# Substitutions in a nanobody against a STAS domain-containing protein

Target, a STAS domain-containing protein: MADALRWRQDDGALRLEGDLDRNTLLPLWQQREALLNDSSVLDVGQVARVDSSGLALLVHFYHQQEQRGKPLAIIGASDRLRTLIQLYNLSEIIPVRPAD

Starting nanobody, numbered sequentially rather than by an antibody scheme: EVQLLESGGGEVQPGGSLRLSCAASGFDIEDNMMSWYRQAPGKQREWVSTIWLFELIAYAESVKGRFTISRDNAKNTLYLQMSSLRAEDTAVYYCAALLLGGGGRRPPPSGPGFYWGQGTLVTVKP

Folding the sequences together gives this model.
């Protein structure tokens, strides 16, 4: 059963919850400019599932913000997300901080 | 084997147009995140534009309204239509692919990861 992607913003943090995958990411993508303009932190600690499309979205957000001079700190990365990053040889491309 | 072969670079006057092409082999561009990057002499490589999934598209602020990314999945070719070119657009332009693995009609033969072409030079004359 898919869990819809949801988010909230406070104190410069964009906090995601639910599934971040091919089937759920579109609304976040569509609102990304407003959300990223106001955020320096992307908290993925409440994200239950991430697939390769979700990872691609995170890579894009990171690179976009780096180019804008607004570094995006991605925090709360699950073991699965960190494993995907390693599998894809992306550890030097997208820095993330682990959960707990 | 993954290959990305850029073409279409050249010299152009300010305000002119060029269309870059990137012929991909060894994977399907439809299933993967495809991007253009560029590198001016003495500068870091910078992101230009991305197309992925159901034609989700993004552009760097410096090129919005002037550049258009597109792809032809049947020819496995990525394009960048550049118009209203400026001296600041002078750079080597690179095609890049983030191979997502799984999920698509077939897995990538070289494994997941970030892959680059050799680049094509665009020079906008002063």
């Amino acid at each position: 059963m898919a869990d819809a992607l949801r988010w909230r913003q406070d104190d410069g943090a964009l906090r995601l919850e639910g599934d971040l995958d091919r089937n759920t990411l579109l609304p976040l993508w569509q609102q990304r400019e407003a959300l990223l303009n106001d955020s320096s932190v992307l908290d993925v600690g409440q994200v239950a599932r991430v697939d390769s499309s979700g990872l691609a979205l995170l890579v894009h957000f990171y690179h976009q913000q780096e180019q804008r001079g607004k570094p995006l700190a991605i925090i709360g990365a699950s073991d699965r997300l960190r494993t995907l990053i390693q599998l894809y040889n992306l550890s030097e491309i997208i820095p993330v901080r682990p959960a707990d | 084997e993954v290959q990305l072969l850029e073409s279409g670079g050249g010299e152009v006057q300010p305000g002119g147009s060029l269309r870059l092409s990137c012929a991909a082999s060894g994977f399907d561009i439809e299933d993967n995140m495809m991007s253009w990057y560029r590198q001016a002499p003495g500068k870091q490589r910078e992101w230009v534009s991305t197309i992925w999934l159901f034609e989700l598209i993004a552009y760097a602020e410096s090129v919005k309204g002037r550049f258009t990314i597109s792809r032809d999945n049947a020819k496995n070719t990525l394009y960048l239509q550049m118009s209203s070119l400026r001296a600041e657009d002078t750079a080597v332009y690179y095609c890049a692919a983030l191979l997502l693995g799984g999920g698509g009609r077939r897995p990538p033969p070289s494994g997941p990861g970030f892959y680059w072409g050799q680049g094509t030079l665009v020079t906008v004359k002063p």

Structures and outcomes alike are computed, not measured: each effect reflects a model's assessment of a predicted interface.

## P112→E

Q: With the starting nanobody as the template, is the P112→E mutant predicted to be the better binder?

A: No, it is predicted to be far worse. In CDR3, P112 rests against target Y88; with glutamate, the nanobody cannot be placed reliably. A charge may be costly beside that aromatic ring.

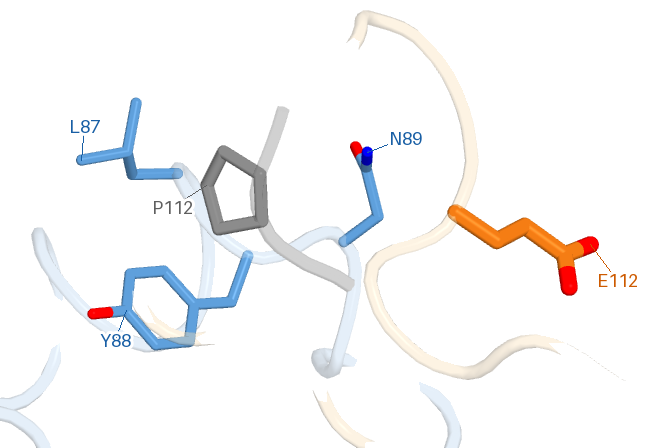
P112→E laid onto the earlier pose near target L87, Y88 and N89, with the old side chain gray, the new one orange and target residues blue. Throughout, dashed lines are the polar contacts of just the one model drawn; only those that persist from model to model count as bonds in the text.

## L53→V

Q: Judge the L53→V mutant: does predicted binding drop?

A: Yes, sharply. L53 in CDR2 lies against target R22 and L25, and the mutant finds no convincing binding position. The shorter valine may remove support that this template needs.

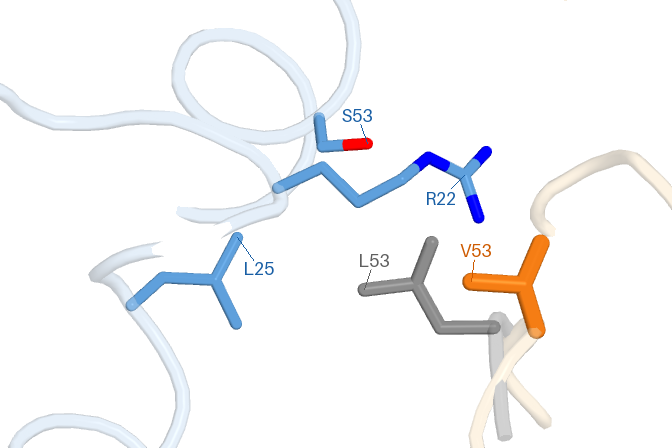
L53→V with target R22, L25 and S53.

## P112→G

Q: If the P112→G mutant were made, would it be expected to lose grip?

A: No, its predicted grip tightens, and it becomes the template. Where proline leaned on target Y88, glycine only grazes Y88 and N89, but binder L100 gains contact with target L55 and Y88. Flexible and uncharged, glycine may let CDR3 settle in a way that neither proline nor glutamate allows.

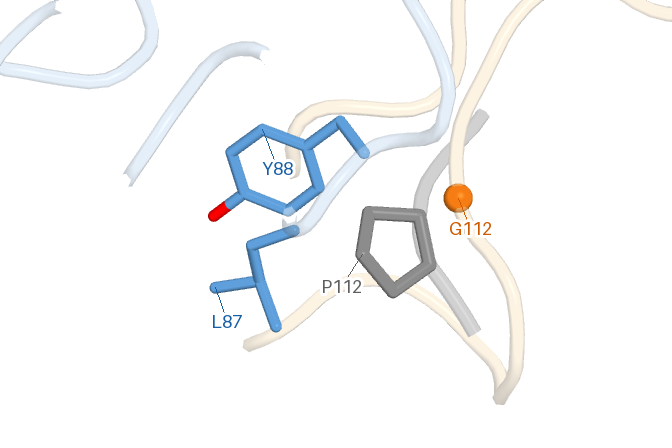
P112→G with target L87 and Y88.

## G101→I

Q: How does G101→I compare with the template?

A: It probably underperforms by a wide margin. G101 in CDR3 has no lasting target contact, yet isoleucine leaves the docking uncertain. Contacts do not explain this; the loop may need glycine's backbone freedom.

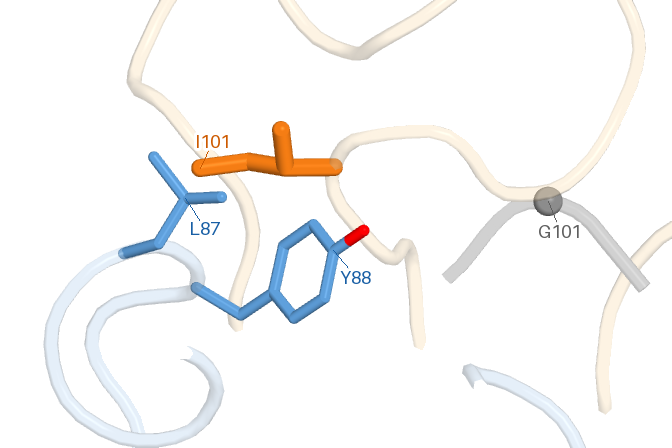
G101→I laid onto the earlier pose near target L87 and Y88.

## L53→M

Q: Is L53→M tolerated without loss of predicted affinity?

A: No, predicted affinity falls. Methionine gives up leucine's contacts with target R22 and L25 and merely brushes target S52, S53 and A56. The nanobody shifts, its framework W47 trading target H60 and Q67 for W29. A flexible, unbranched chain may hold CDR2 in place less well.

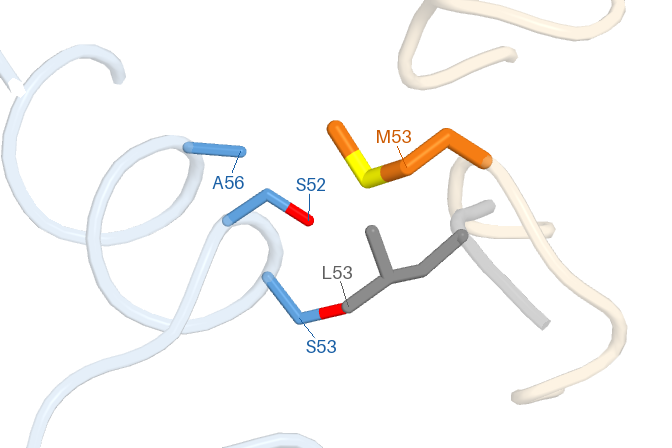
L53→M with target S52, S53 and A56, the old binder laid onto the new pose.

## G113→L

Q: Should I prioritize G113→L when choosing binders to make?

A: No, predicted binding falls steeply. G113 in CDR3 lightly touches target Y88 and L90, and with leucine no dependable complex emerges. There may be too little room for a side chain, even beside these hydrophobic neighbours.

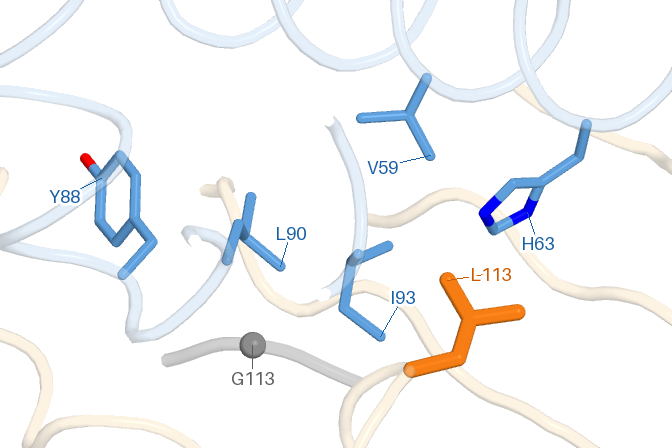
G113→L laid onto the earlier pose near target V59, H63, Y88, L90 and I93.

## L53→V with G112

Q: On the template carrying G112, is L53→V predicted to be the better binder?

A: No, it is predicted to be far worse. Valine leaves target R22 and L25 and just reaches target S53. The nanobody moves, and its W52 loses target A56 and L57, suggesting that leucine helps seat its neighbour in this template.

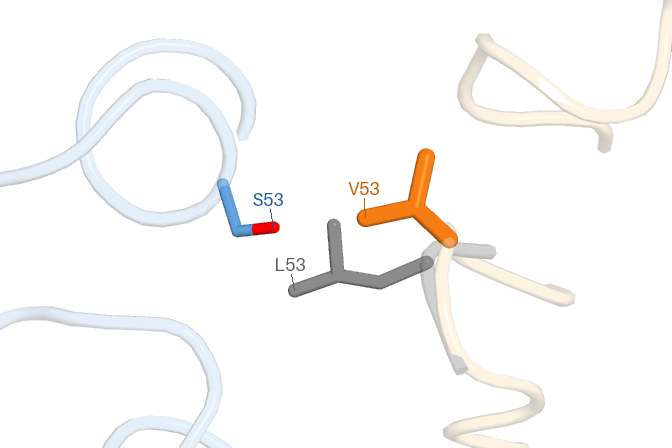
L53→V with target S53, the old binder laid onto the new pose.

## G103→S

Q: Judge the G103→S mutant: does modelled binding drop?

A: No, it holds about steady, and the template is kept. Neither residue keeps contact with the target at this CDR3 position, so a small polar group seems to add or cost little.

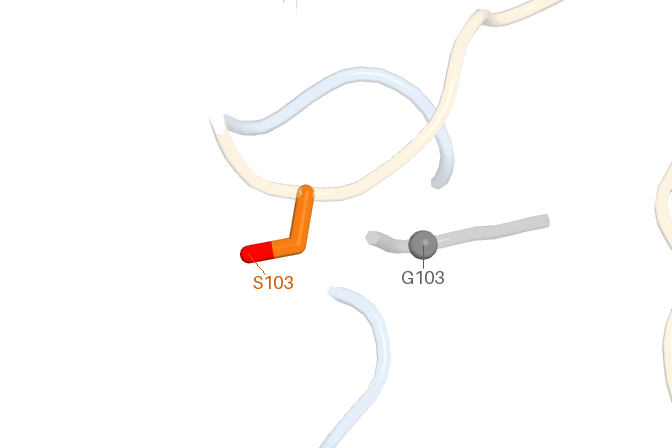
G103→S, the old binder laid onto the new pose, with no target residue close enough to draw.

## L98→I

Q: Would the L98→I mutant be expected to lose grip?

A: Yes, its predicted grip loosens greatly. L98 in CDR3 meets target A56, V59 and L90, whereas isoleucine keeps only V59. Binder L53 also loses target L25. The isomers are similarly hydrophobic, so the likely cause is shape: isoleucine branches closer to the backbone.

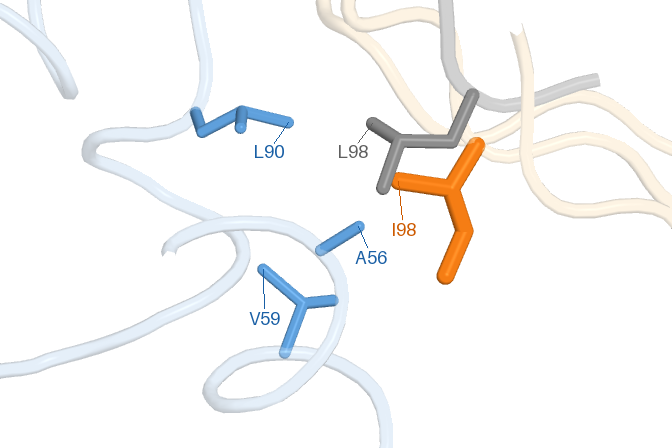
L98→I with target A56, V59 and L90.

## W52→Y

Q: How does W52→Y fare against the template?

A: It probably falls far short. W52 in CDR2 spans target L25, W29, S53, A56 and L57, all in helices, while the tyrosine mutant has no trustworthy placement. A single ring with a polar hydroxyl presumably cannot cover this broad, mostly nonpolar patch.

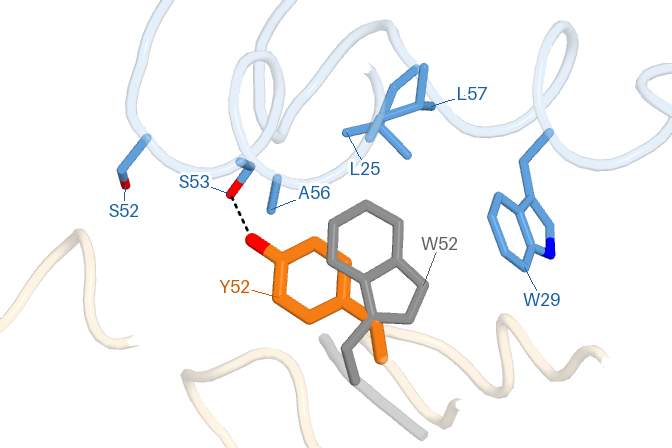
W52→Y with target L25, W29, S52, S53, A56 and L57.

## L56→Y

Q: Is L56→Y tolerated without loss of computed affinity?

A: No, the computed loss is large. L56 in CDR2 sits against target L26 and W29; tyrosine keeps both and adds L25. The contacts leave the loss unexplained, though the larger ring may fit awkwardly.

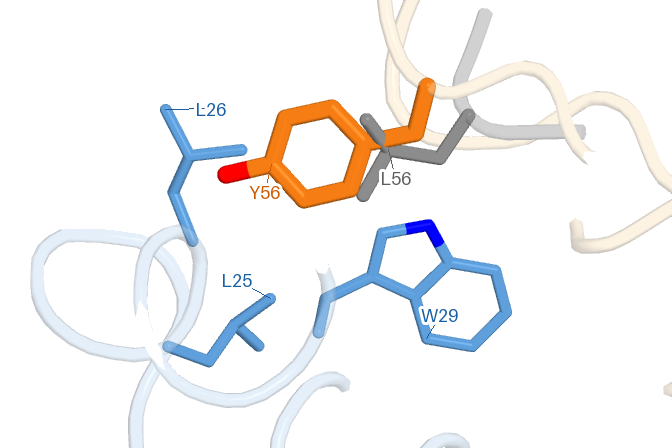
L56→Y with target L25, L26 and W29.

## M33→Y

Q: Should I prioritize the M33→Y mutant?

A: Yes, predicted binding rises, and it becomes the template. M33 in CDR1 touches target A56 and H60. Tyrosine gives up A56 but both lies against H60 and hydrogen-bonds to it, a pairing suited to histidine's polar ring. Binder G113 also gains a backbone-to-backbone hydrogen bond with target N89, which may contribute.

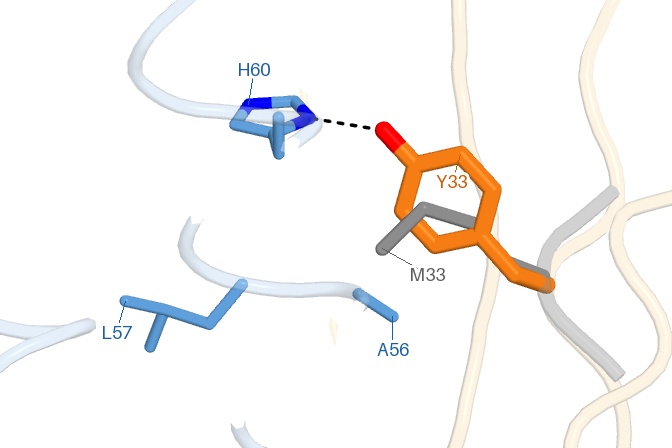
M33→Y with target A56, L57 and H60.

## L53→V with Y33 and G112

Q: On the template carrying Y33 and G112, is L53→V predicted to be the better binder?

A: No, it is predicted to be comparable, so leucine stays. Valine keeps target R22 and loses L25. This substitution was very costly before Y33 arrived, which suggests that the tyrosine anchors the nanobody well enough to tolerate a shorter side chain here.

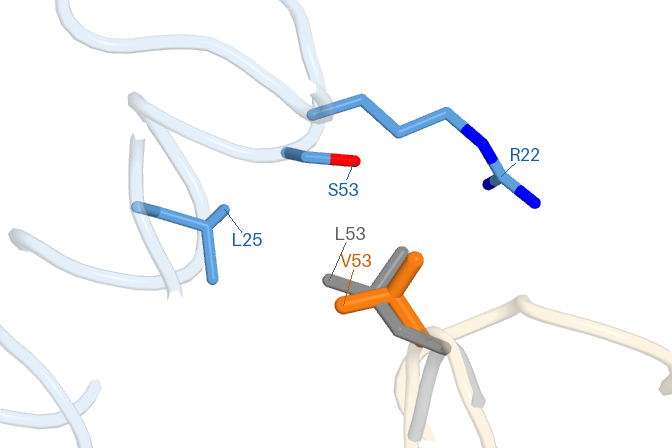
L53→V with target R22, L25 and S53.

## G102→L

Q: Judge the G102→L mutant: does predicted binding drop?

A: No, it stays about level, and the template is unchanged. Glycine here in CDR3 has no regular partner, while leucine reaches target S52. The hydrogen bond between binder G113 and target N89 disappears, so gain and loss may cancel.

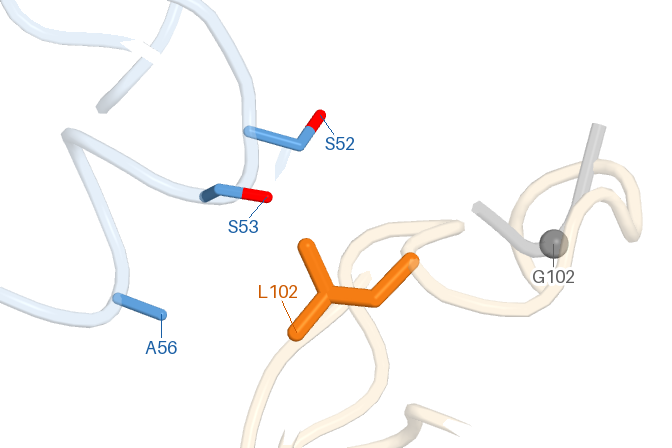
G102→L with target S52, S53 and A56, the old binder laid onto the new pose.

## L100→F

Q: If made, would the L100→F mutant be expected to lose grip?

A: Yes, its predicted grip loosens. In this template, L100 of CDR3 rests on target S52 and hydrogen-bonds to it through the binder's backbone. Phenylalanine spreads over target S52, L55, A56, Y88 and L90 but lacks that bond. Fitting the ring may pull the loop out of position.

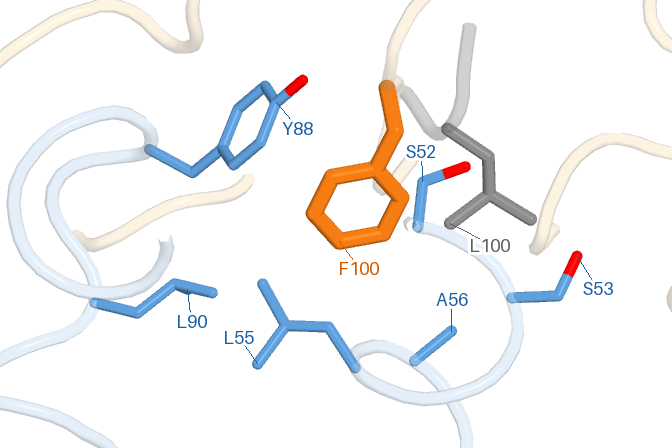
L100→F with target S52, S53, L55, A56, Y88 and L90.

## F114→I

Q: How does F114→I compare with the template?

A: It probably performs much worse. F114 in CDR3 covers target V59 and I93, whereas isoleucine only skims I93, and binder G113 loses its hydrogen bond to target N89. The ring's reach may both fill this hydrophobic patch and steady the adjacent backbone.

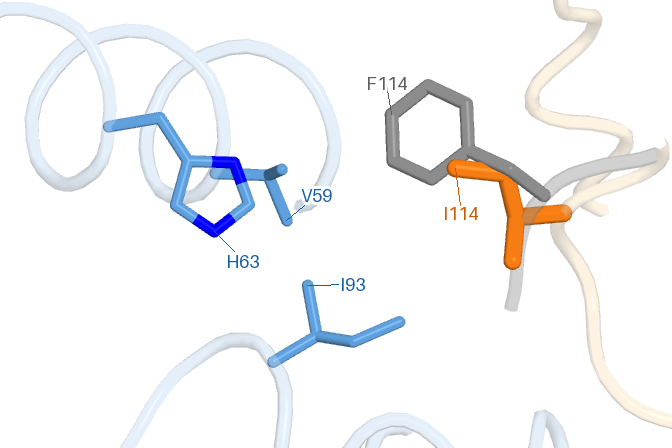
F114→I with target V59, H63 and I93.

## A58→V

Q: Is A58→V tolerated without loss of predicted affinity?

A: No, predicted affinity drops heavily. Both residues touch target W29 from CDR2, but with valine the nanobody shifts. Binder Y33 stops packing against target H60, binder W47 loses its hydrogen bond to target Q67, and binder L53 leaves target L25. The added bulk probably acts as a wedge.

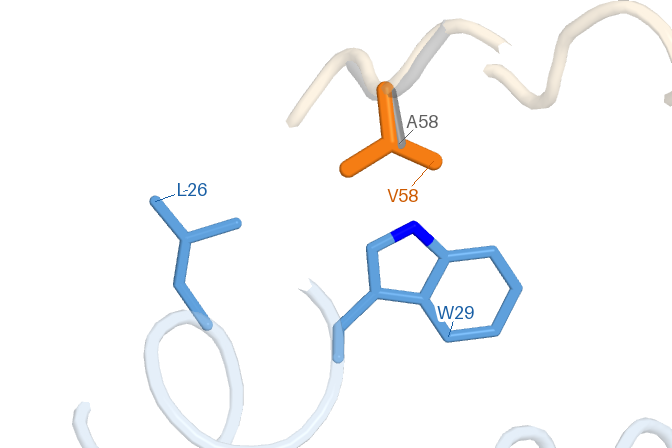
A58→V with target L26 and W29, the old binder laid onto the new pose.

## M33→Y/P112→G

The best design carries M33→Y/P112→G. It is predicted to bind far better than the starting nanobody, with a confidently modelled interface.

Final sequence: EVQLLESGGGEVQPGGSLRLSCAASGFDIEDNYMSWYRQAPGKQREWVSTIWLFELIAYAESVKGRFTISRDNAKNTLYLQMSSLRAEDTAVYYCAALLLGGGGRRPPPSGGGFYWGQGTLVTVKP

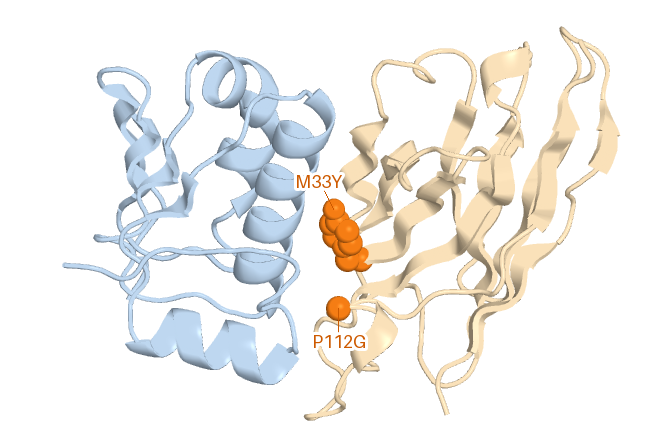
The whole complex, with the target pale blue, the binder pale orange and the M33→Y/P112→G positions marked by orange spheres.

On the target's helices, the predictions favor closely fitted hydrophobic residues from CDR2: a broad W52 across target L25, W29, A56 and L57, with binder L56 and a small A58 against target W29. Leucine is the safest choice at binder position 53, where valine is tolerated only alongside Y33. Target H60 is well served by binder Y33, which offers a ring and a hydrogen bond, together with framework W47.

In CDR3, the predictions favor L98 and F114 on the patch formed by target A56, V59, L90 and I93, and backbone hydrogen bonds from binder L100 and G113 to target S52 and N89, respectively. They favor glycine at binder positions 101, 112 and 113, while 102 and 103 allow some change. They disfavor glutamate at 112, isoleucine at 98 or 114, a smaller ring at 52, and extra bulk at 56, 58 or 100, even where it touches more of the target.